Designing an antibody against an AMMECR1 domain protein

The binder covers a surface of strands, helices and connecting loops, where hydrophobic side chains lie among charged ones. This surface belongs to an AMMECR1 domain-containing protein from Candidatus Marsarchaeota group 2, and the binder is an antibody Fv.

Target sequence: MGIELARYAKRKVASALGQRVDATPIIVEGRSVDGAFVTITIENNLRGCMGYVGVRQPLLKAVERAAMAAAFEDPRFPPLRSGELPLSVFEVTLLGPLRPLASRAPQELAASIQLGVHGLLVRRMGFSGLLLPQVAVEYGWGASEFLSQTCLKAGLPEDCWCQPDTEVYLFEGKWFSESG

Starting design: VH: EVQLVESGGGLVQPGGSLRLSCAASGFTFRIYYMNWVRQAPGKGLEWVGEIETKYSGATTHYAESVKGRFTISRDDSKNSLYLQMNSLKTEDTAVYYCARIDRDPGNLLINSAEEEPWGQGTTVTVSS VL: DIVMTQTPLSLSVTPGQPASISCKSSQSLKDILGINWLNWVLQKPGQSPQRLIYEARYRDSGVPDRFSGSGSGTDFTLKISRVEAEDVGVYYCMQGYDPPTFGQGTKLEIK

Backbone model:
């Protein structure tokens, strides 16, 4: 199921690039999700990572939207080219509900985070940044560094999570790579 | 240095056609929804329509007053937005603005704090 | 379509006095994150419109602090604590929750 979602995401991008793709439908699921992200890597380097959160959508629609955004609408990268697609690895992350952190004390915020379980969304004055749960583990970050890096992802000062008017949300995610 | 520049306005007879262009610069055009807004002489702002990003399907939405007569398109390779106006009526007389109005909820790369640029407008006059 | 209703449609204010403009939407503009997709836009005489306030309450860069926005859901207010001559123009509320729609506009004049 999860590997099939990553392959579905890649097929949608291939179709958008004008390639002929297997039209065999994935086994249909009637479930919805609170968000989805697609991560594209080439030679273990980030090539695109985009997603949507805050609107509950049918699973396949959410994955398709995220895949298109990651491949073509990530402003850090030019649109994905046909020649890059065979070199790429797609990963889908399905997001659970966002939970705002109630505490404003920096130590209590940091203590609320379970590394490898929680992703972070930081929002301040119209700037937003989100990091997926696996990112903290991949970089070996502690909770304070994870918070700081999420602020930097938002284009905010790295210590903005210490400010009382910064909104911090936790979420859980499950991720599936086309390579397992 | 974010800029939107409209062109293509002019005088046209009722029933005629006109194509407006909007040249964008200073931002990553392909990732934003783009909008046309008009203002008839002495009147308020009226939203005309929007176009979503290419990879959201380039879906267009129109005000009821122009639906079926106006077509919005975009060319991301040229950072350009277009408005094709057909079957023009005298009530279409207005200044037409190109605007980036950020409204893709849940898209975390679209910060609402970002500048929402408007062009200077181009005047369309529909008169016998 | 989300209908935006402004009151008043016209204001005549003595310089240095406060002004207040109300905007009501036909449905909530608040998303699941609690963000209110309501902007205030000013069109000064002879100029293109430009945004003043986003998310109902944040001032854009360069907007004087005498401008403030408040409200949530369906009811929003723009206040000018001390009106100055440069504040003349037409003020619009605009929603960005759905395809955009504008209020009717409030013309601000100096007495």
């Amino acid at each position: 199921m999860g590997i099939e979602l990553a392959r579905y995401a890649k097929r949608k991008v291939a179709s958008a690039l004008g390639q002929r793709v297997d039209a065999t439908p994935i086994i249909v699921e009637g479930r919805s999700v609170d968000g989805a992200f697609v991560t594209i890597t080439i030679e273990n380097n980030l090539r695109g990572c985009m997603g949507y959160v805050g609107v509950r959508q049918p699973l396949l629609k959410a994955v398709e939207r995220a895949a298109m955004a990651a491949a073509f609408e990530d402003p850090r990268f030019p649109p994905l080219r046909s020649g890059e697609l065979p070199l790429s690895v797609f990963e889908v992350t399905l997001l659970g509900p966002l939970r705002p952190l109630a505490s404003r004390a920096p130590q209590e915020l940091a203590a609320s985070i379970q590394l490898g379980v929680h992703g972070l969304l930081v929002r301040r004055m119209g700037f937003s940044g989100l990091l997926l749960p696996q990112v903290a583990v991949e970089y070996g970050w502690g909770a304070s560094e994870f918070l700081s890096q999420t602020c930097l992802k938002a284009g905010l000062p790295e210590d903005c999570w210490c400010q009382p008017d910064t909104e911090v949300y936790l979420f859980e995610g499950k991720w599936f790579s086309e390579s397992g | 240095e974010v800029q939107l520049v409209e062109s293509g306005g002019g005088l046209v007879q009722p029933g005629g056609s006109l194509r407006l262009s909007c040249a964008a610069s200073g931002f990553t055009f392909r990732i934003y929804y783009m909008n046309w807004v008009r203002q008839a002489p002495g009147k308020g702002l009226e939203w005309v329509g929007e176009i979503e990003t290419k990879y959201s399907g380039a879906t267009t939405h129109y005000a009821e007053s122009v639906k079926g007569r106006f077509t919005i398109s975009r060319d991301d390779s040229k950072n350009s937005l277009y408005l094709q106006m057909n079957s023009l009526k005298t009530e279409d007389t207005a200044v037409y603005y190109c605007a980036r109005i950020d409204r893709d909820p849940g898209n975390l790369l679209i910060n609402s704090a970002e500048e929402e640029p408007w062009g200077q407008g181009t005047t369309v006059t529909v008169s016998s | 379509d989300i209908v935006m209703t402004q009151t008043p449609l016209s204001l005549s204010v003595t310089p240095g006095q406060p002004a207040s403009i109300s905007c009501k939407s036909s449905q909530s503009l608040k998303d699941i994150l609690g963000i209110n997709w309501l902007n205030w836009v000013l069109q000064k005489p002879g100029q293109s419109p430009q945004r003043l306030i986003y998310e109902a309450r944040y001032r854009d860069s360069g907007v004087p602090d005498r401008f403030s926005g408040s409200g949530s859901g369906t009811d929003f207010t723009l206040k000018i604590s001390r009106v100055e001559a440069e504040d003349v123009g037409v003020y619009y509320c605009m929603q960005g929750y759905d395809p955009p729609t504008f209020g009717q506009g409030t013309k601000l004049e100096i007495k």

The structures here, and every verdict on whether a mutation improves, harms or maintains binding, come from computation rather than measurement. Numbering is sequential along each chain. Antibody residues are marked heavy or light, and all others are the target's. Each design is compared with the working design, the best so far.

1. What does heavy L109I do in CDR-H3? Prediction: It is disfavored by the calculation. Leucine rests against target Met50, whereas isoleucine loses that contact and only grazes Phe37. Branching close to the backbone may suit this position poorly.

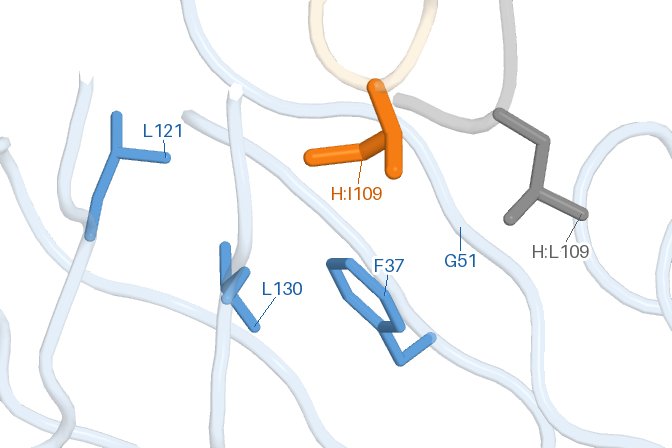
Heavy L109I near target Phe37 and Leu130, with the old binder overlaid on the new pose: old side chain gray, new orange, target residues blue. Dashes in these pictures mark polar contacts in a single prediction; the discussion ignores those that don't recur across predictions.

2. How does heavy Y55L fare in CDR-H2? Prediction: It underperforms badly in silico. Tyrosine lies against the helical target residues Phe72 and Glu73, probably helped by its broad ring. Leucine cannot be placed reliably, so the structural explanation is uncertain.

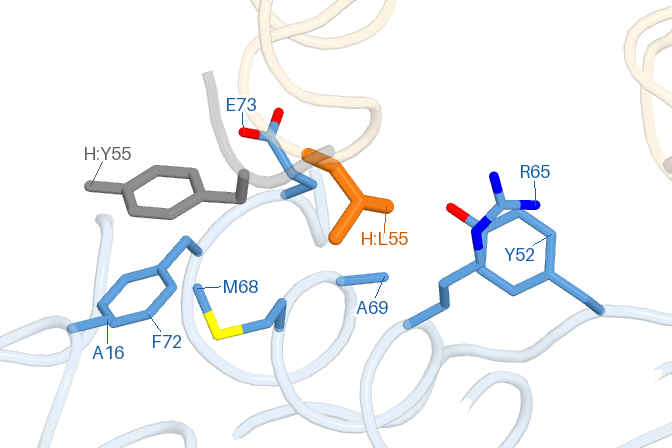
Heavy Y55L with target Met68, Phe72 and Glu73.

3. What follows from heavy L109W? Prediction: The calculation favors it. Tryptophan keeps leucine's contact with target Met50 and also reaches Pro75 and Arg76. The wider packing apparently outweighs a lost backbone hydrogen bond between heavy Ser112 and target Gly126. The mutation joins the working design.

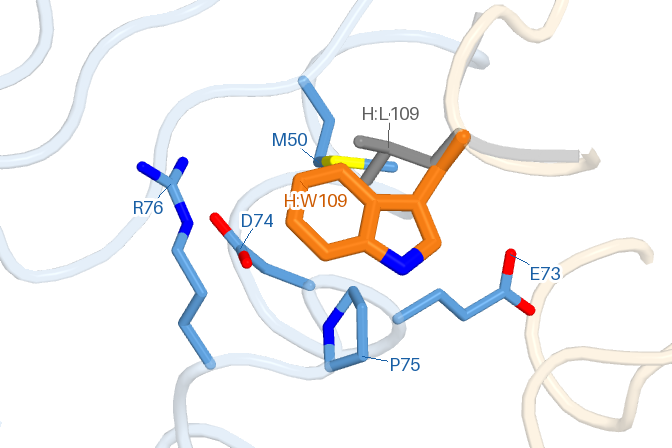
Heavy L109W with target Met50, Pro75 and Arg76.

4. What happens with heavy R30Y in CDR-H1? Prediction: It is expected to hurt greatly. Arginine hydrogen-bonds to the target backbone at Phe72, Asp74 and Phe77. Tyrosine retains only the packing against Pro79, and heavy Ile31 loses target Pro75. This backbone probably needs arginine's spread of hydrogen-bond donors.

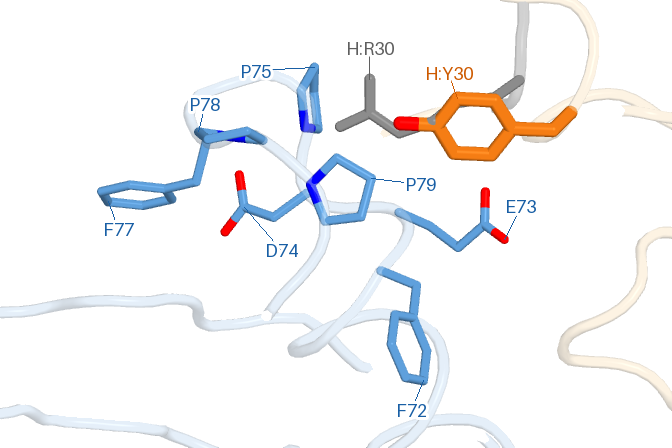
Heavy R30Y with target Phe72, Asp74, Phe77 and Pro79.

5. How does heavy T53M affect CDR-H2? Prediction: It is predicted to weaken binding. Methionine still touches target Glu73 but lacks threonine's hydrogen bond to it, and heavy Tyr55 loses its Glu73 contact. New bonds from heavy Asn111 and Ser112 to the target backbone seem insufficient compensation.

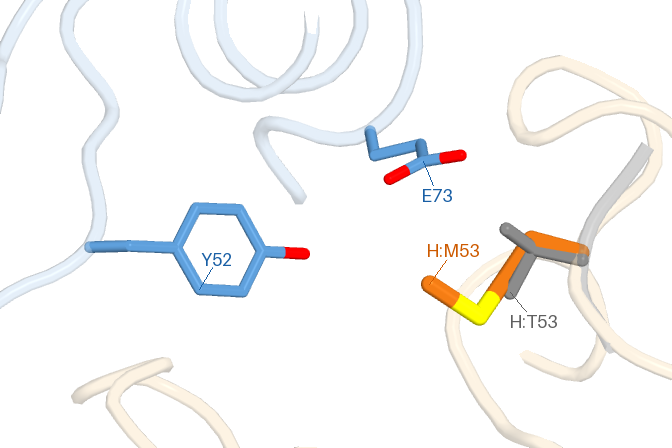
Heavy T53M with target Tyr52 and Glu73.

6. What does light L33V do in CDR-L1? Prediction: The design underperforms in silico. Valine keeps target Leu98 and Tyr169, including the hydrogen bond from its own backbone to Tyr169, but gives up Gly54 and Leu121. It seems too short to fill this hydrophobic patch.

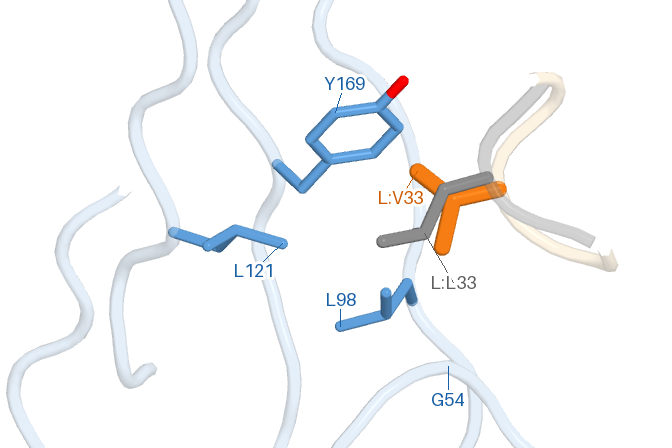
Light L33V with target Gly54, Leu98, Leu121 and Tyr169.

7. What comes of heavy P105Y in CDR-H3? Prediction: The calculation disfavors it. Proline only brushes target Tyr52, Val55 and Arg65. Tyrosine's backbone bonds to Arg65, and heavy Ser112 regains its bond to target Gly126. However, heavy Asp104 loses its salt bridge to Arg65 and light Leu33 loses target Leu98, which may cost more.

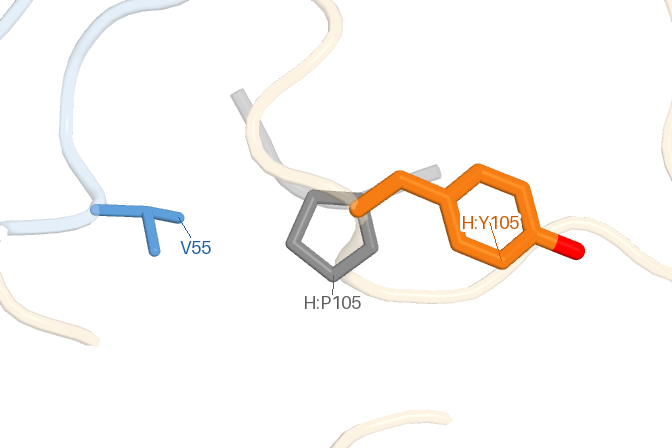
Heavy P105Y with target Val55.

8. How does heavy W109Y compare? Prediction: Binding is expected to stay about the same. Tyrosine holds on to target Met50 and trades Pro75 and Arg76 for a hydrogen bond to Lys153. Either aromatic ring appears to serve, and the working design keeps tryptophan.

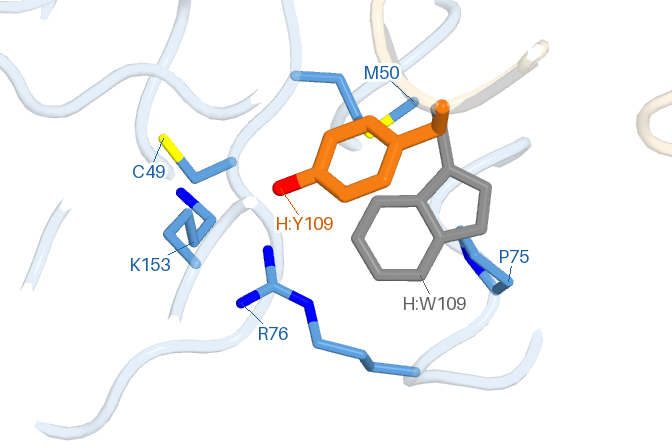
Heavy W109Y with target Met50, Pro75, Arg76 and Lys153.

9. And heavy W109V? Prediction: This mutation is expected to hurt. Valine touches target Met50 and Pro75 but no longer Arg76. Together with the isoleucine and tyrosine results, this suggests a preference for large rings over small, beta-branched side chains.

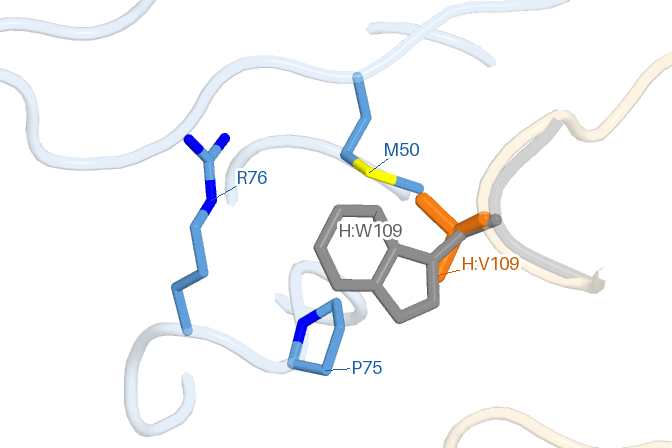
Heavy W109V with target Met50, Pro75 and Arg76.

10. What does light E55D do in CDR-L2? Prediction: It is strongly disfavored by the calculation. Glutamate forms a salt bridge with target Arg123, while aspartate makes no lasting contact, probably because it holds the same charge on a shorter arm. Packing also disappears between heavy Trp109 and target Arg76, and between light Leu33 and target Tyr169.

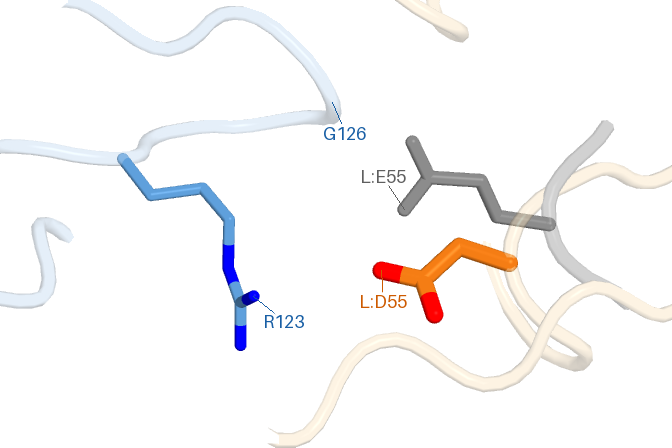
Light E55D with target Arg123 and Gly126.

11. How does heavy N107L fare in CDR-H3? Prediction: Weaker binding is expected. Asparagine sits against target Tyr52, but leucine, though similar in size, finds no stable partner. Heavy Trp109 also loses target Arg76, while heavy Asn111 gains a bond to the backbone of target Ser128. Asparagine's polarity or shape may matter here.

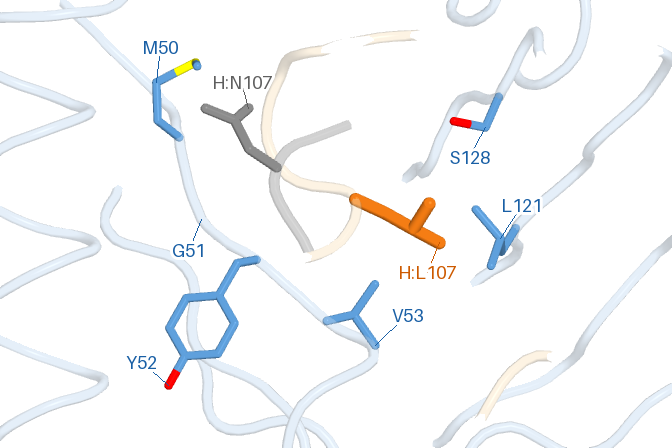
Heavy N107L with target Met50, Tyr52 and Val53.

12. What about heavy N107W? Prediction: It is predicted to weaken binding sharply. Tryptophan keeps target Tyr52 and adds Arg65 and Ala69, but its neighbors pay. Heavy Asp104 loses its salt bridge to Arg65, and target Val53 loses both its backbone bond to heavy Gly106 and its packing with heavy Leu108. The bulky ring likely displaces the loop.

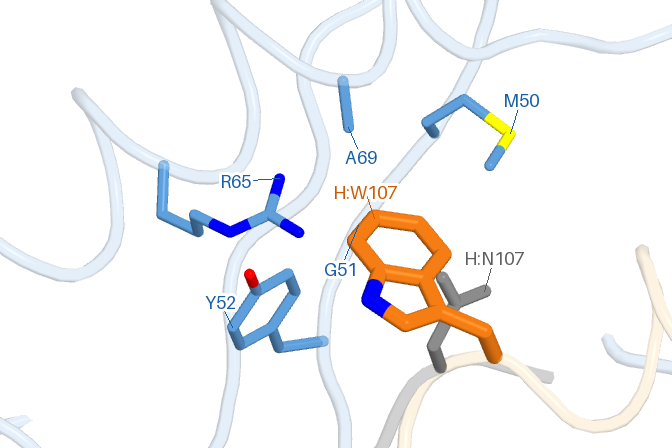
Heavy N107W with target Tyr52, Arg65 and Ala69.

13. What follows from light Y58A in CDR-L2? Prediction: It underperforms in silico. Tyrosine leans on target Met125, which alanine scarcely reaches. Aromatic rings pair well with methionine, so losing that pairing plausibly explains the drop.

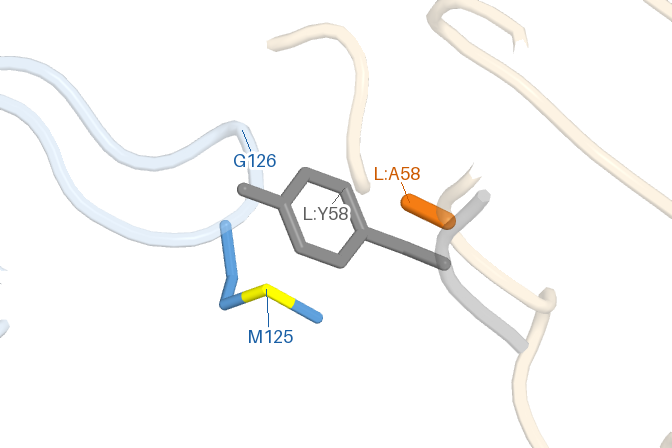
Light Y58A with target Met125 and Gly126.

14. What happens with heavy S56Q in CDR-H2? Prediction: It outperforms the working design in silico. Serine only skims target Glu73. Glutamine lies along Arg65 and hydrogen-bonds to both its side chain and its backbone, suggesting that a longer polar group bridges the gap to this helix. The mutation is carried forward.

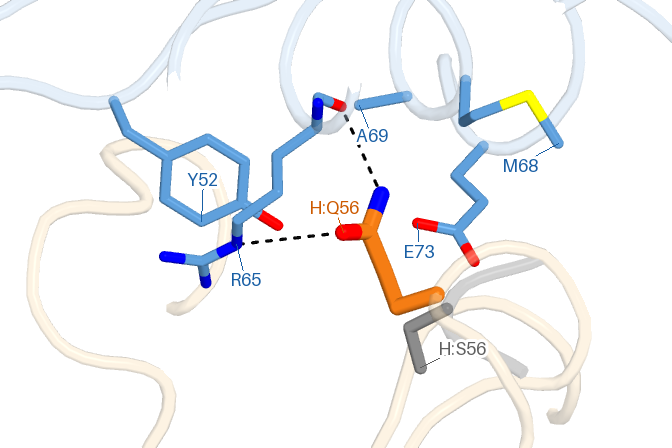
Heavy S56Q with target Arg65, Met68 and Glu73.

15. How does heavy A113G affect CDR-H3? Prediction: The calculation finds little difference. Alanine's packing against target Phe127 gives way to a backbone bond with Gly126. Heavy Arg30, Asn111 and Ser112 gain bonds to the target backbone, while heavy Asp104 loses its hold on target Tyr52. These changes may cancel, and alanine stays.

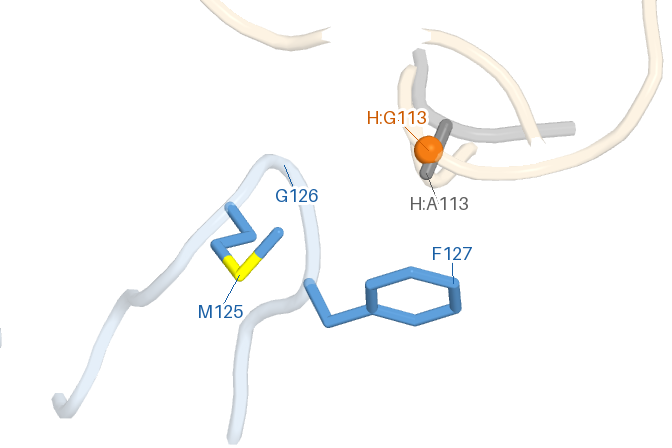
Heavy A113G with target Met125, Gly126 and Phe127.

16. What does heavy G106M do in the same loop? Prediction: It is expected to hurt. Methionine touches target Val55 but forfeits glycine's backbone bond to Val53. Heavy Gln56 loses a bond to target Arg65, and heavy Asp104 loses target Tyr52. Although heavy Asn111 and Ser112 gain bonds, the loop seems to fit better with glycine.

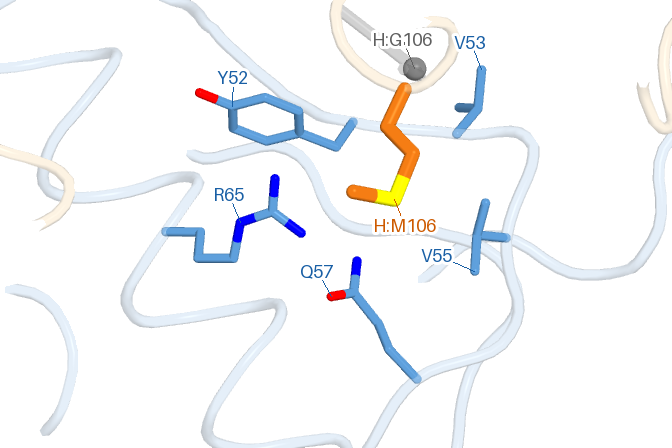
Heavy G106M with target Tyr52, Val53, Val55 and Arg65.

17. How does heavy A113F compare? Prediction: It is disfavored by the calculation. Phenylalanine meets target Phe127 just as alanine does, but heavy Asn111 loses its own contact with that ring. Since glycine is tolerated, crowding is a reasonable explanation.

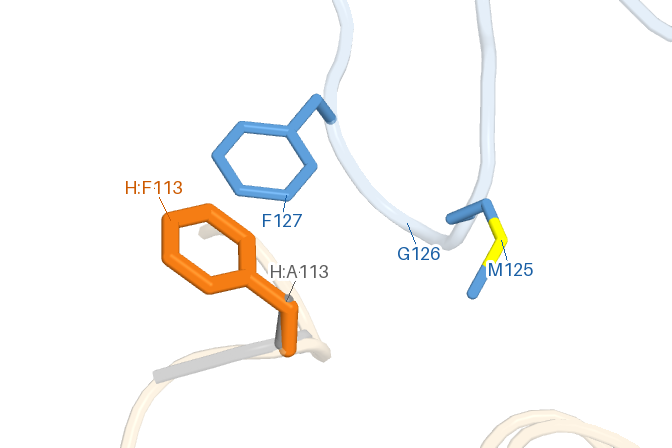
Heavy A113F with target Met125, Gly126 and Phe127.

The best design overall carries heavy S56Q+L109W. It far outperforms the starting design in silico, and its interface is predicted with confidence.

Final design: VH: EVQLVESGGGLVQPGGSLRLSCAASGFTFRIYYMNWVRQAPGKGLEWVGEIETKYQGATTHYAESVKGRFTISRDDSKNSLYLQMNSLKTEDTAVYYCARIDRDPGNLWINSAEEEPWGQGTTVTVSS VL: DIVMTQTPLSLSVTPGQPASISCKSSQSLKDILGINWLNWVLQKPGQSPQRLIYEARYRDSGVPDRFSGSGSGTDFTLKISRVEAEDVGVYYCMQGYDPPTFGQGTKLEIK

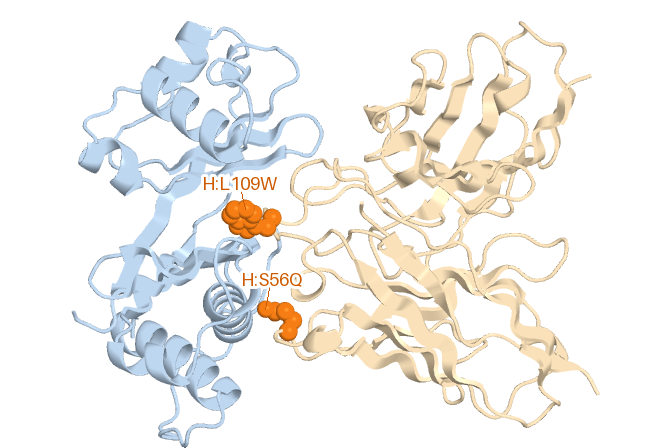
The whole final complex, with the target pale blue, the binder pale orange and the side chains that differ from the start as orange spheres.

Against this target, the predictions favor packing by a large aromatic ring at heavy 109 beside target Met50, tyrosine at heavy 55 over Phe72 and Glu73, and tyrosine at light 58 against Met125. Leucine at light 33 suits the patch formed by target Leu98, Leu121 and Tyr169.

They also favor polar groups with enough reach: arginine at heavy 30 for the target backbone around Phe72 and Phe77, glutamate at light 55 for Arg123, glutamine at heavy 56 for Arg65, and threonine at heavy 53 for Glu73. Within CDR-H3, they prefer proline at heavy 105, glycine at heavy 106, asparagine at heavy 107 and a small residue at heavy 113.

The calculations argue against shortening side chains that reach these partners, removing their hydrogen-bond donors, or adding bulk at heavy 105 to 107. Where such bulk wins new contacts, it costs established ones with target Val53 or Arg65, and predicted binding falls.